Biochemist: The target is a bacterial HigA family addiction module antidote protein, the antitoxin of a toxin-antitoxin pair.

Its sequence is: MTAKRPSKSRVRMSHPGAILRDNFLKTHGLSVYRVAKEIGVPLPRLNDIILAKRGISAEMGVLLARYFGTSEDFFVNLQGDFDRRNAERALKVRLAAIRPVVCRRN

The starting minibinder is: SEFIEKLRRAIEIAEKYIESGEADKLSKEDYEFFEEVAELSKREGNLYKLRVKDVYSERGLKSFLSQLRIALEAAEEEEQ

Predicted structure:
């Protein structure tokens, strides 16, 4: 029951809100206010995401993808990747104890 | 990895055009390279599919650069 996931010094992915702030808002010179206004969402909802208090919902993800011209699932996948990595880390011992129904190897 | 090297090169190219304010002068060769990298992103089972859109504008090129950076980080983590 060994965790095969590497624990090397690779920088962990930041919260999706921080990535949105640093890789999309800052690079475009955009304020949270302007983005919220232009995609038609309440400012507090987007601000909570930027402050890492809230995740990116499917609805928000599609709006941001349209706004920034990415693939439709880009921001949803950003959130999903973050959630999966955190769950794997938090569940490491429990995952090792689960006996898969699909045998990994004999 | 070849994909990681191409992501890094695409980032360098995009950064140069953005720093010079010359996105509107993106060469045909550099545009085609961006498309090649985006196509590779779709075939490698990568979590982040890159989209080349409006890259002859500063906003479009900045968005593509942001996508490249995130894809690079993810690809580097997977090789570990």
């Amino acid at each position: 029951m060994t965790a095969k996931r590497p624990s090397k010094s690779r920088v962990r992915m930041s919260h999706p809100g921080a990535i949105l702030r640093d890789n999309f808002l800052k690079t475009h010179g955009l304020s949270v206010y302007r983005v919220a206004k232009e995609i038609g969402v309440p400012l507090p909802r987007l601000n909570d995401i930027i402050l890492a208090k809230r995740g990116i919902s499917a609805e928000m993800g599609v709006l941001l993808a349209r706004y920034f011209g990415t693939s439709e699932d880009f921001f949803v996948n950003l959130q999903g990747d973050f959630d999966r990595r955190n769950a794997e880390r938090a569940l490491k011992v429990r995952l090792a104890a689960i006996r898969p129904v699909v045998c990994r190897r004999n | 990895s070849e994909f990681i090297e191409k992501l890094r090169r695409a980032i360098e190219i995009a950064e140069k055009y953005i720093e010079s304010g010359e996105a509107d002068k993106l060469s045909k060769e550099d545009y085609e390279f961006f498309e090649e990298v985006a196509e590779l992103s779709k075939r490698e089972g990568n979590l982040y599919k890159l989209r080349v859109k409006d890259v002859y504008s500063e906003r479009g090129l900045k968005s593509f650069l942001s996508q490249l950076r995130i894809a690079l980080e993810a690809a580097e983590e997977e090789e570990q």

Where is the site?

Structural biologist: The binder's third helix lies across target I19, N23, F24 and F74, while a binder loop reaches target N77, L78 and D81. All structures and binding effects here are computed, not measured, and may be mistaken.

Biochemist: Call the best design so far the parent. Does K53E/I70Q impair its binding?

Structural biologist: Yes, predicted binding is greatly impaired. Binder K53 rests against target G69, and I70 against target I19, F24 and F74. Polar glutamine may suit that greasy patch poorly, but this candidate cannot be placed reliably, and neither replacement can be singled out.

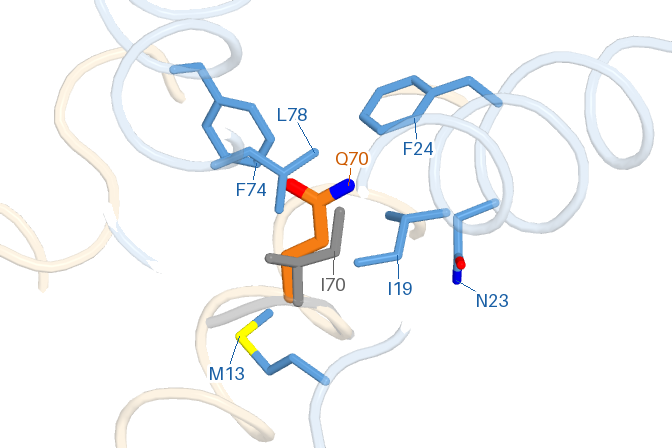
I70Q is overlaid on the parent's pose near target I19, F24 and F74, with the old side chain gray, the new orange and target residues blue. Each close-up shows one of several predicted models, with close polar atoms joined by dashes; a bond that most other predictions lack is treated as absent in the text.

Biochemist: After R59G/I70L, does the binder attach better?

Structural biologist: No, it is predicted to attach far less well. Leucine keeps isoleucine's hydrophobic partners, but glycine nearly loses target H28, and the binder loop loses backbone hydrogen bonds to target N77 and S71. Glycine may also loosen the helix.

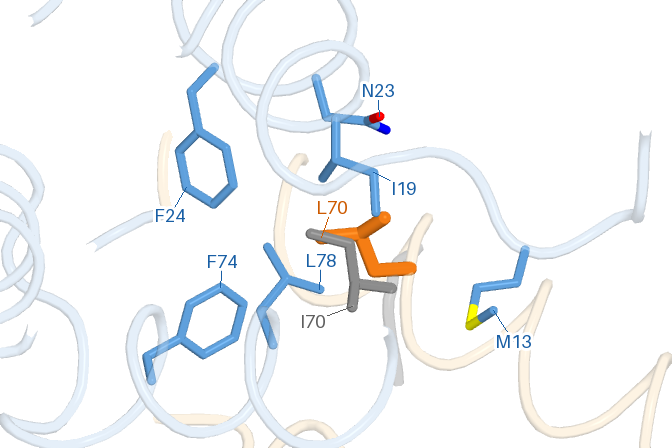
I70L is shown beside target I19, N23, F24 and F74.

Biochemist: Does binding survive R59H/S63V intact?

Structural biologist: No, it weakens in the prediction. Histidine still meets target H28, but valine lacks the hydroxyl that bonds binder S63 to the backbone of target F68, a plausible cost.

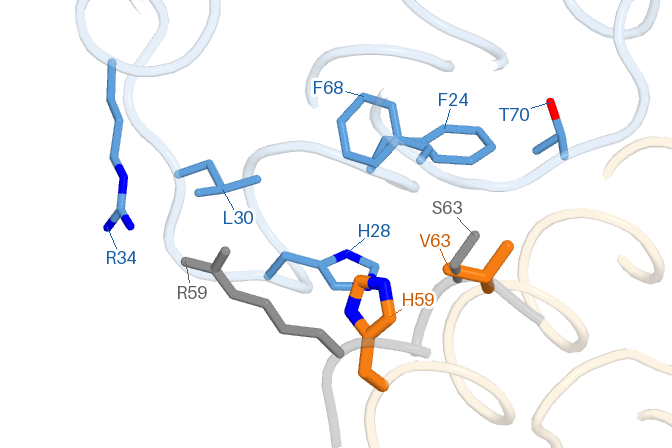
R59H/S63V is shown near target H28, F68 and T70.

Biochemist: What's the likely effect of K49F/R69M?

Structural biologist: A predicted loss in binding. Phenylalanine keeps the backbone bond to target S71, and methionine reaches target V11 where arginine has no steady partner. Binder L47 leaves target D81, but the contacts offer no clear explanation.

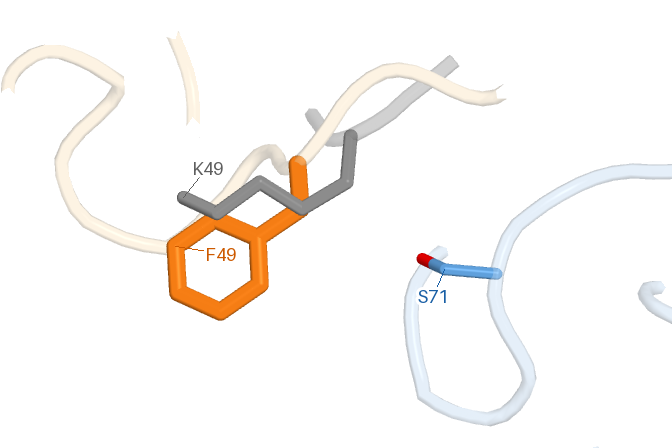
K49F is shown beside target S71.

Biochemist: Does E73M/E77A undermine what the parent does well?

Structural biologist: No, it builds on it in the prediction and becomes the parent. Binder E73 only skims the target, whereas methionine settles against target M13 and I19. Alanine gives up a salt bridge to target R85, while binder K49 trades its bond to target S71 for a salt bridge with D73. The added hydrophobic packing may outweigh the losses.

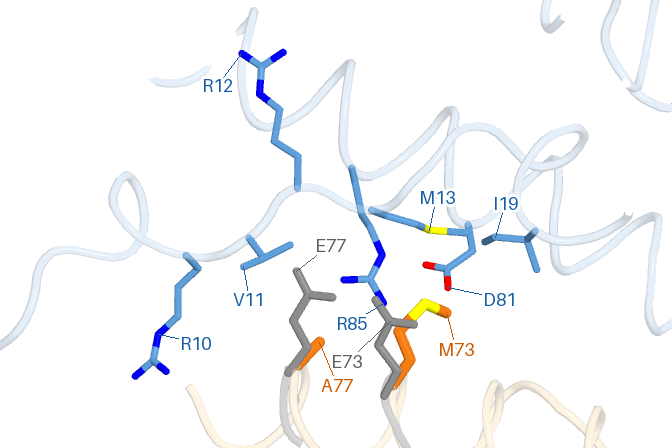
E73M/E77A is shown with target M13, I19 and R85.

Biochemist: Y48I/I70V would impair recognition of the target. True?

Structural biologist: Not true; predicted recognition improves, making this the parent. Isoleucine keeps tyrosine's contacts with target F74 and L78 but drops N77 and D81. Valine holds target I19 and F74, exchanging F24 for N23, and binder A74 now meets target M13. Smaller hydrophobic side chains may let the binder seat better.

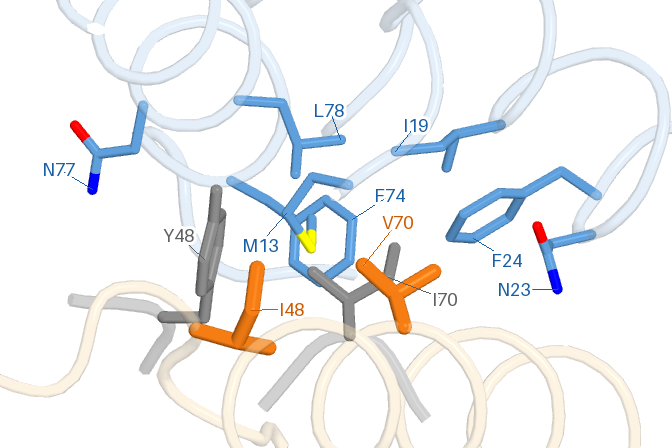
Y48I/I70V is shown among target I19, N23, F74 and L78.

Biochemist: Does M73Y/Q80Y impair binding?

Structural biologist: Yes, modelled binding is impaired. Binder Y73 lacks methionine's close fit against target M13 and I19, and Y80 loses glutamine's contact with target R10. Either loss could matter.

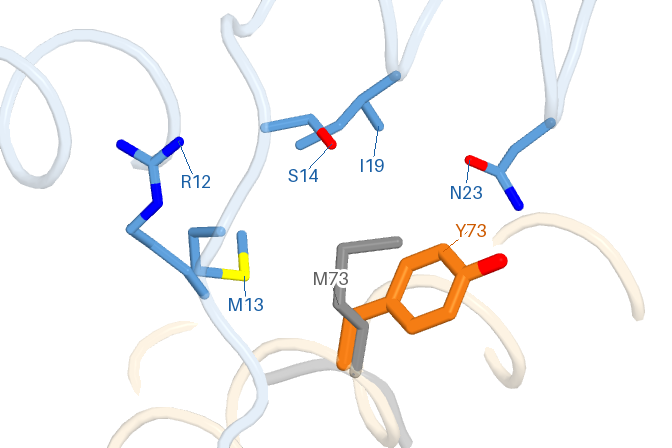
M73Y is shown near target M13, I19 and N23.

Biochemist: Does the binder attach better after S63Y/A77W?

Structural biologist: No, it is expected to attach less well. Tyrosine lies against target H28 and F68 but forfeits serine's bond to the F68 backbone. Tryptophan reaches target M13 and I19 instead of alanine's partner, V11. Binder K62 and R69 lose contacts around target T27, suggesting that the bulk shifts the helix.

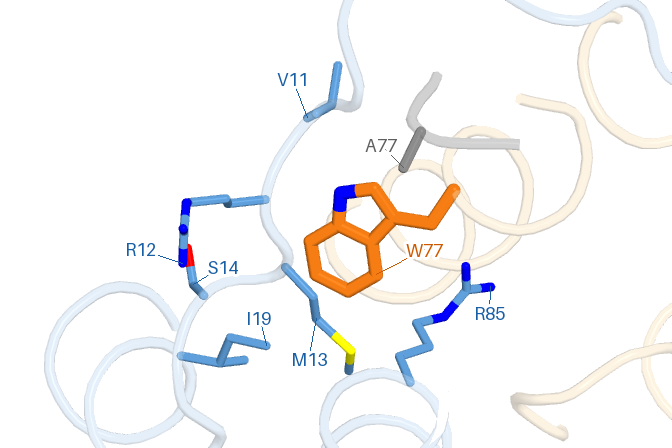
A77W is shown beside target V11, M13 and I19.

Biochemist: Does binding survive M73Y/A74L intact?

Structural biologist: No, predicted binding weakens. This time tyrosine keeps target M13 and I19 and adds hydrogen bonds to the R12 and S14 backbone, while leucine loses alanine's contact with target M13. Both M73Y candidates fall behind, hinting at a poor fit, though neither isolates it.

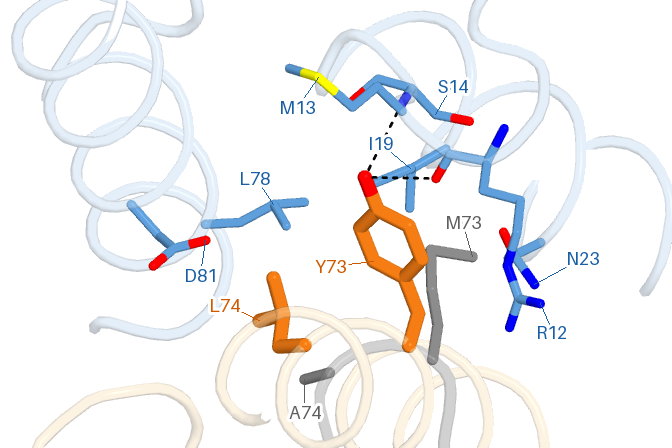
M73Y/A74L is shown with target R12, M13, S14 and L78.

Biochemist: What's the likely effect of I48V/S66A?

Structural biologist: A predicted gain in binding, so this becomes the parent. Valine keeps target F74 and releases L78. Alanine surrenders serine's bond to the target N23 backbone but nestles against N23 and F24, and binder Q67 also gains target F24. Alanine's preference for helices and nonpolar neighbours may contribute.

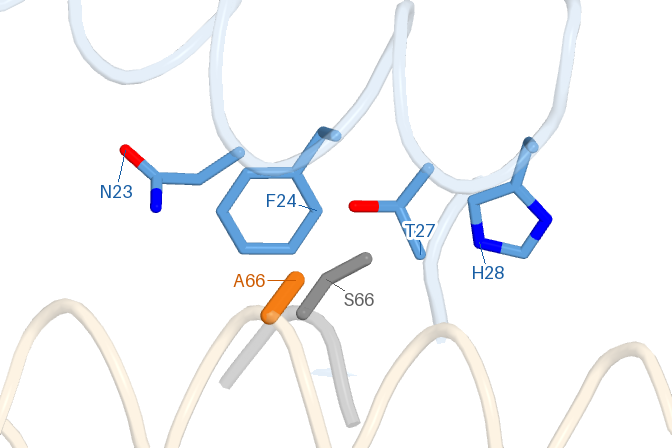
S66A is shown beside target N23 and F24.

Biochemist: Does V48Y/A77F undermine the parent's strengths?

Structural biologist: Yes, severely, by prediction. Tyrosine extends beyond target F74 to N77, L78 and D81, and position 77 moves from target V11 to R12 and R85. Yet binder V70 loses target I19 and N23, so large rings at the edges may pry the centre away.

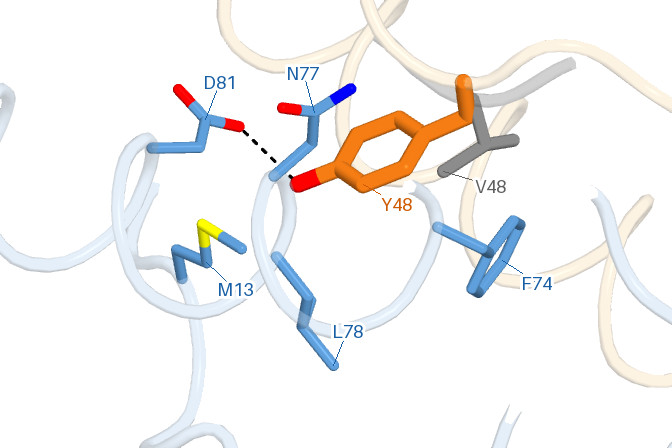
V48Y is shown with target F74, N77, L78 and D81.

Biochemist: L47M/K62E would impair recognition. True?

Structural biologist: True, computed recognition is impaired. Methionine keeps target L78 and D81 but loses N77. Glutamate retains lysine's neighbours, target T27 and H28, and adds a hydrogen bond to H28. That apparently fails to compensate, with binder Q67 also leaving target F24.

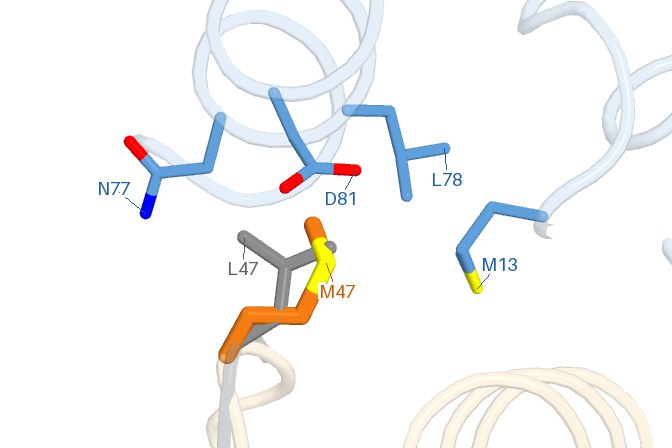
L47M is shown near target N77, L78 and D81.

Biochemist: Does V52L/A77E impair binding?

Structural biologist: No; predicted binding is about the same, and the parent stays. Neither residue at binder position 52 engages the target steadily. Glutamate keeps target V11, bonds to the M13 backbone and pairs with R85, but repulsion from target D81 may cancel those gains.

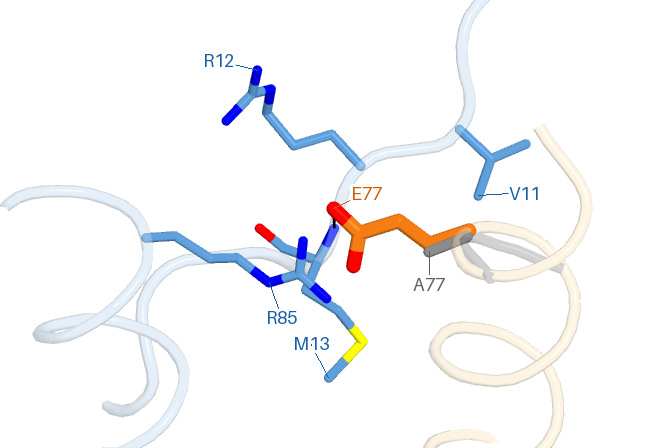
A77E is shown among target V11, R12, M13 and R85.

Biochemist: After R69L/A77S, does the binder attach better?

Structural biologist: No, predicted attachment is far poorer. Leucine cannot make arginine's hydrogen bond to target T27, and serine puts a polar group where alanine meets target V11. With no trustworthy placement for this candidate, these explanations are tentative.

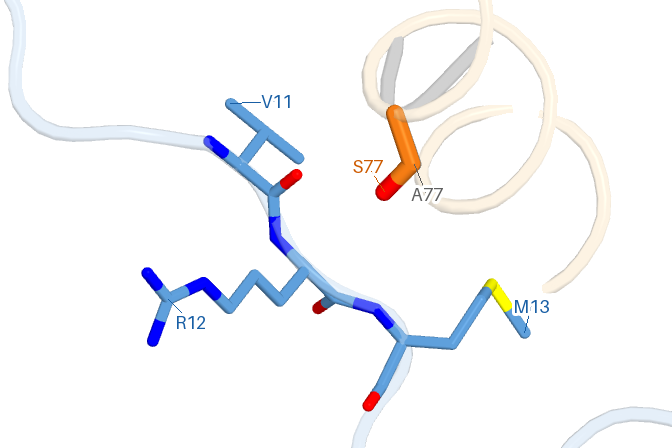
A77S is overlaid on the parent's pose beside target V11, R12 and M13.

Biochemist: Does binding survive S63G/A66G intact?

Structural biologist: No, it is expected to weaken. The glycines lose serine's bond to target F68 and most of alanine's contact with target N23 and F24, and may make the helix floppier. Shrinking side chains seems to have a limit.

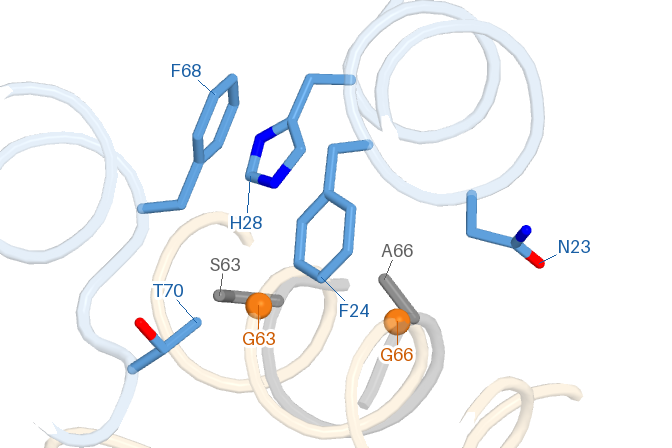
S63G/A66G is shown near target N23, F24 and F68.

Biochemist: What's the likely effect of M73L/E76L?

Structural biologist: No real change is predicted, so the parent stays. In the parent, M73 lies against target M13 and S14, whereas leucine only grazes that region. Binder position 76 meets target V11 either way. A greasier partner for V11 might offset the looser fit.

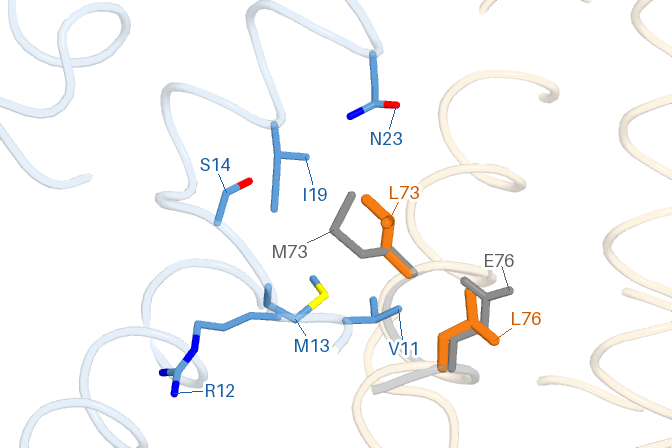
M73L/E76L is shown with target V11, M13 and S14.

Biochemist: Which design comes out best overall?

Structural biologist: The one carrying I48V/S66A/I70V/E73M/E77A, with position 48 having begun as tyrosine. It is predicted to bind far better than the start.

Its sequence is: SEFIEKLRRAIEIAEKYIESGEADKLSKEDYEFFEEVAELSKREGNLVKLRVKDVYSERGLKSFLAQLRVALMAAEAEEQ

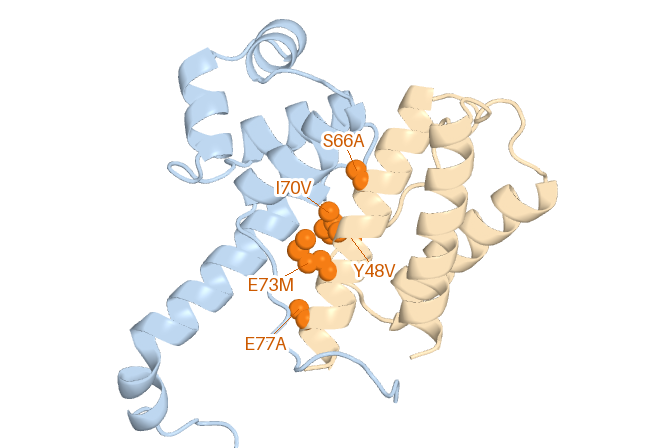
The final complex is shown with the target pale blue, the binder pale orange and side chains that differ from the start as orange spheres.

Biochemist: What does this target want from a binder?

Structural biologist: The predictions favor compact hydrophobic side chains at the centre: binder V70 against target I19 and F74, A66 against target N23 and F24, and V48 against target F74. Alongside them, flexible binder M73 and small A74 cover target M13, and binder L47 covers target N77 and L78. Polar anchors complete the fit: binder S63 and R51 bond to the target backbone, R69 to target T27, and K49 to target D73. Binder position 77 accommodates alanine or glutamate.

The predictions disfavor candidates that put aromatic rings at binder positions 48, 73 or 77, add glycine to the third helix, remove the S63 hydroxyl or R69, or place glutamine at 70. Because the replacements come in pairs, each of these preferences remains an inference.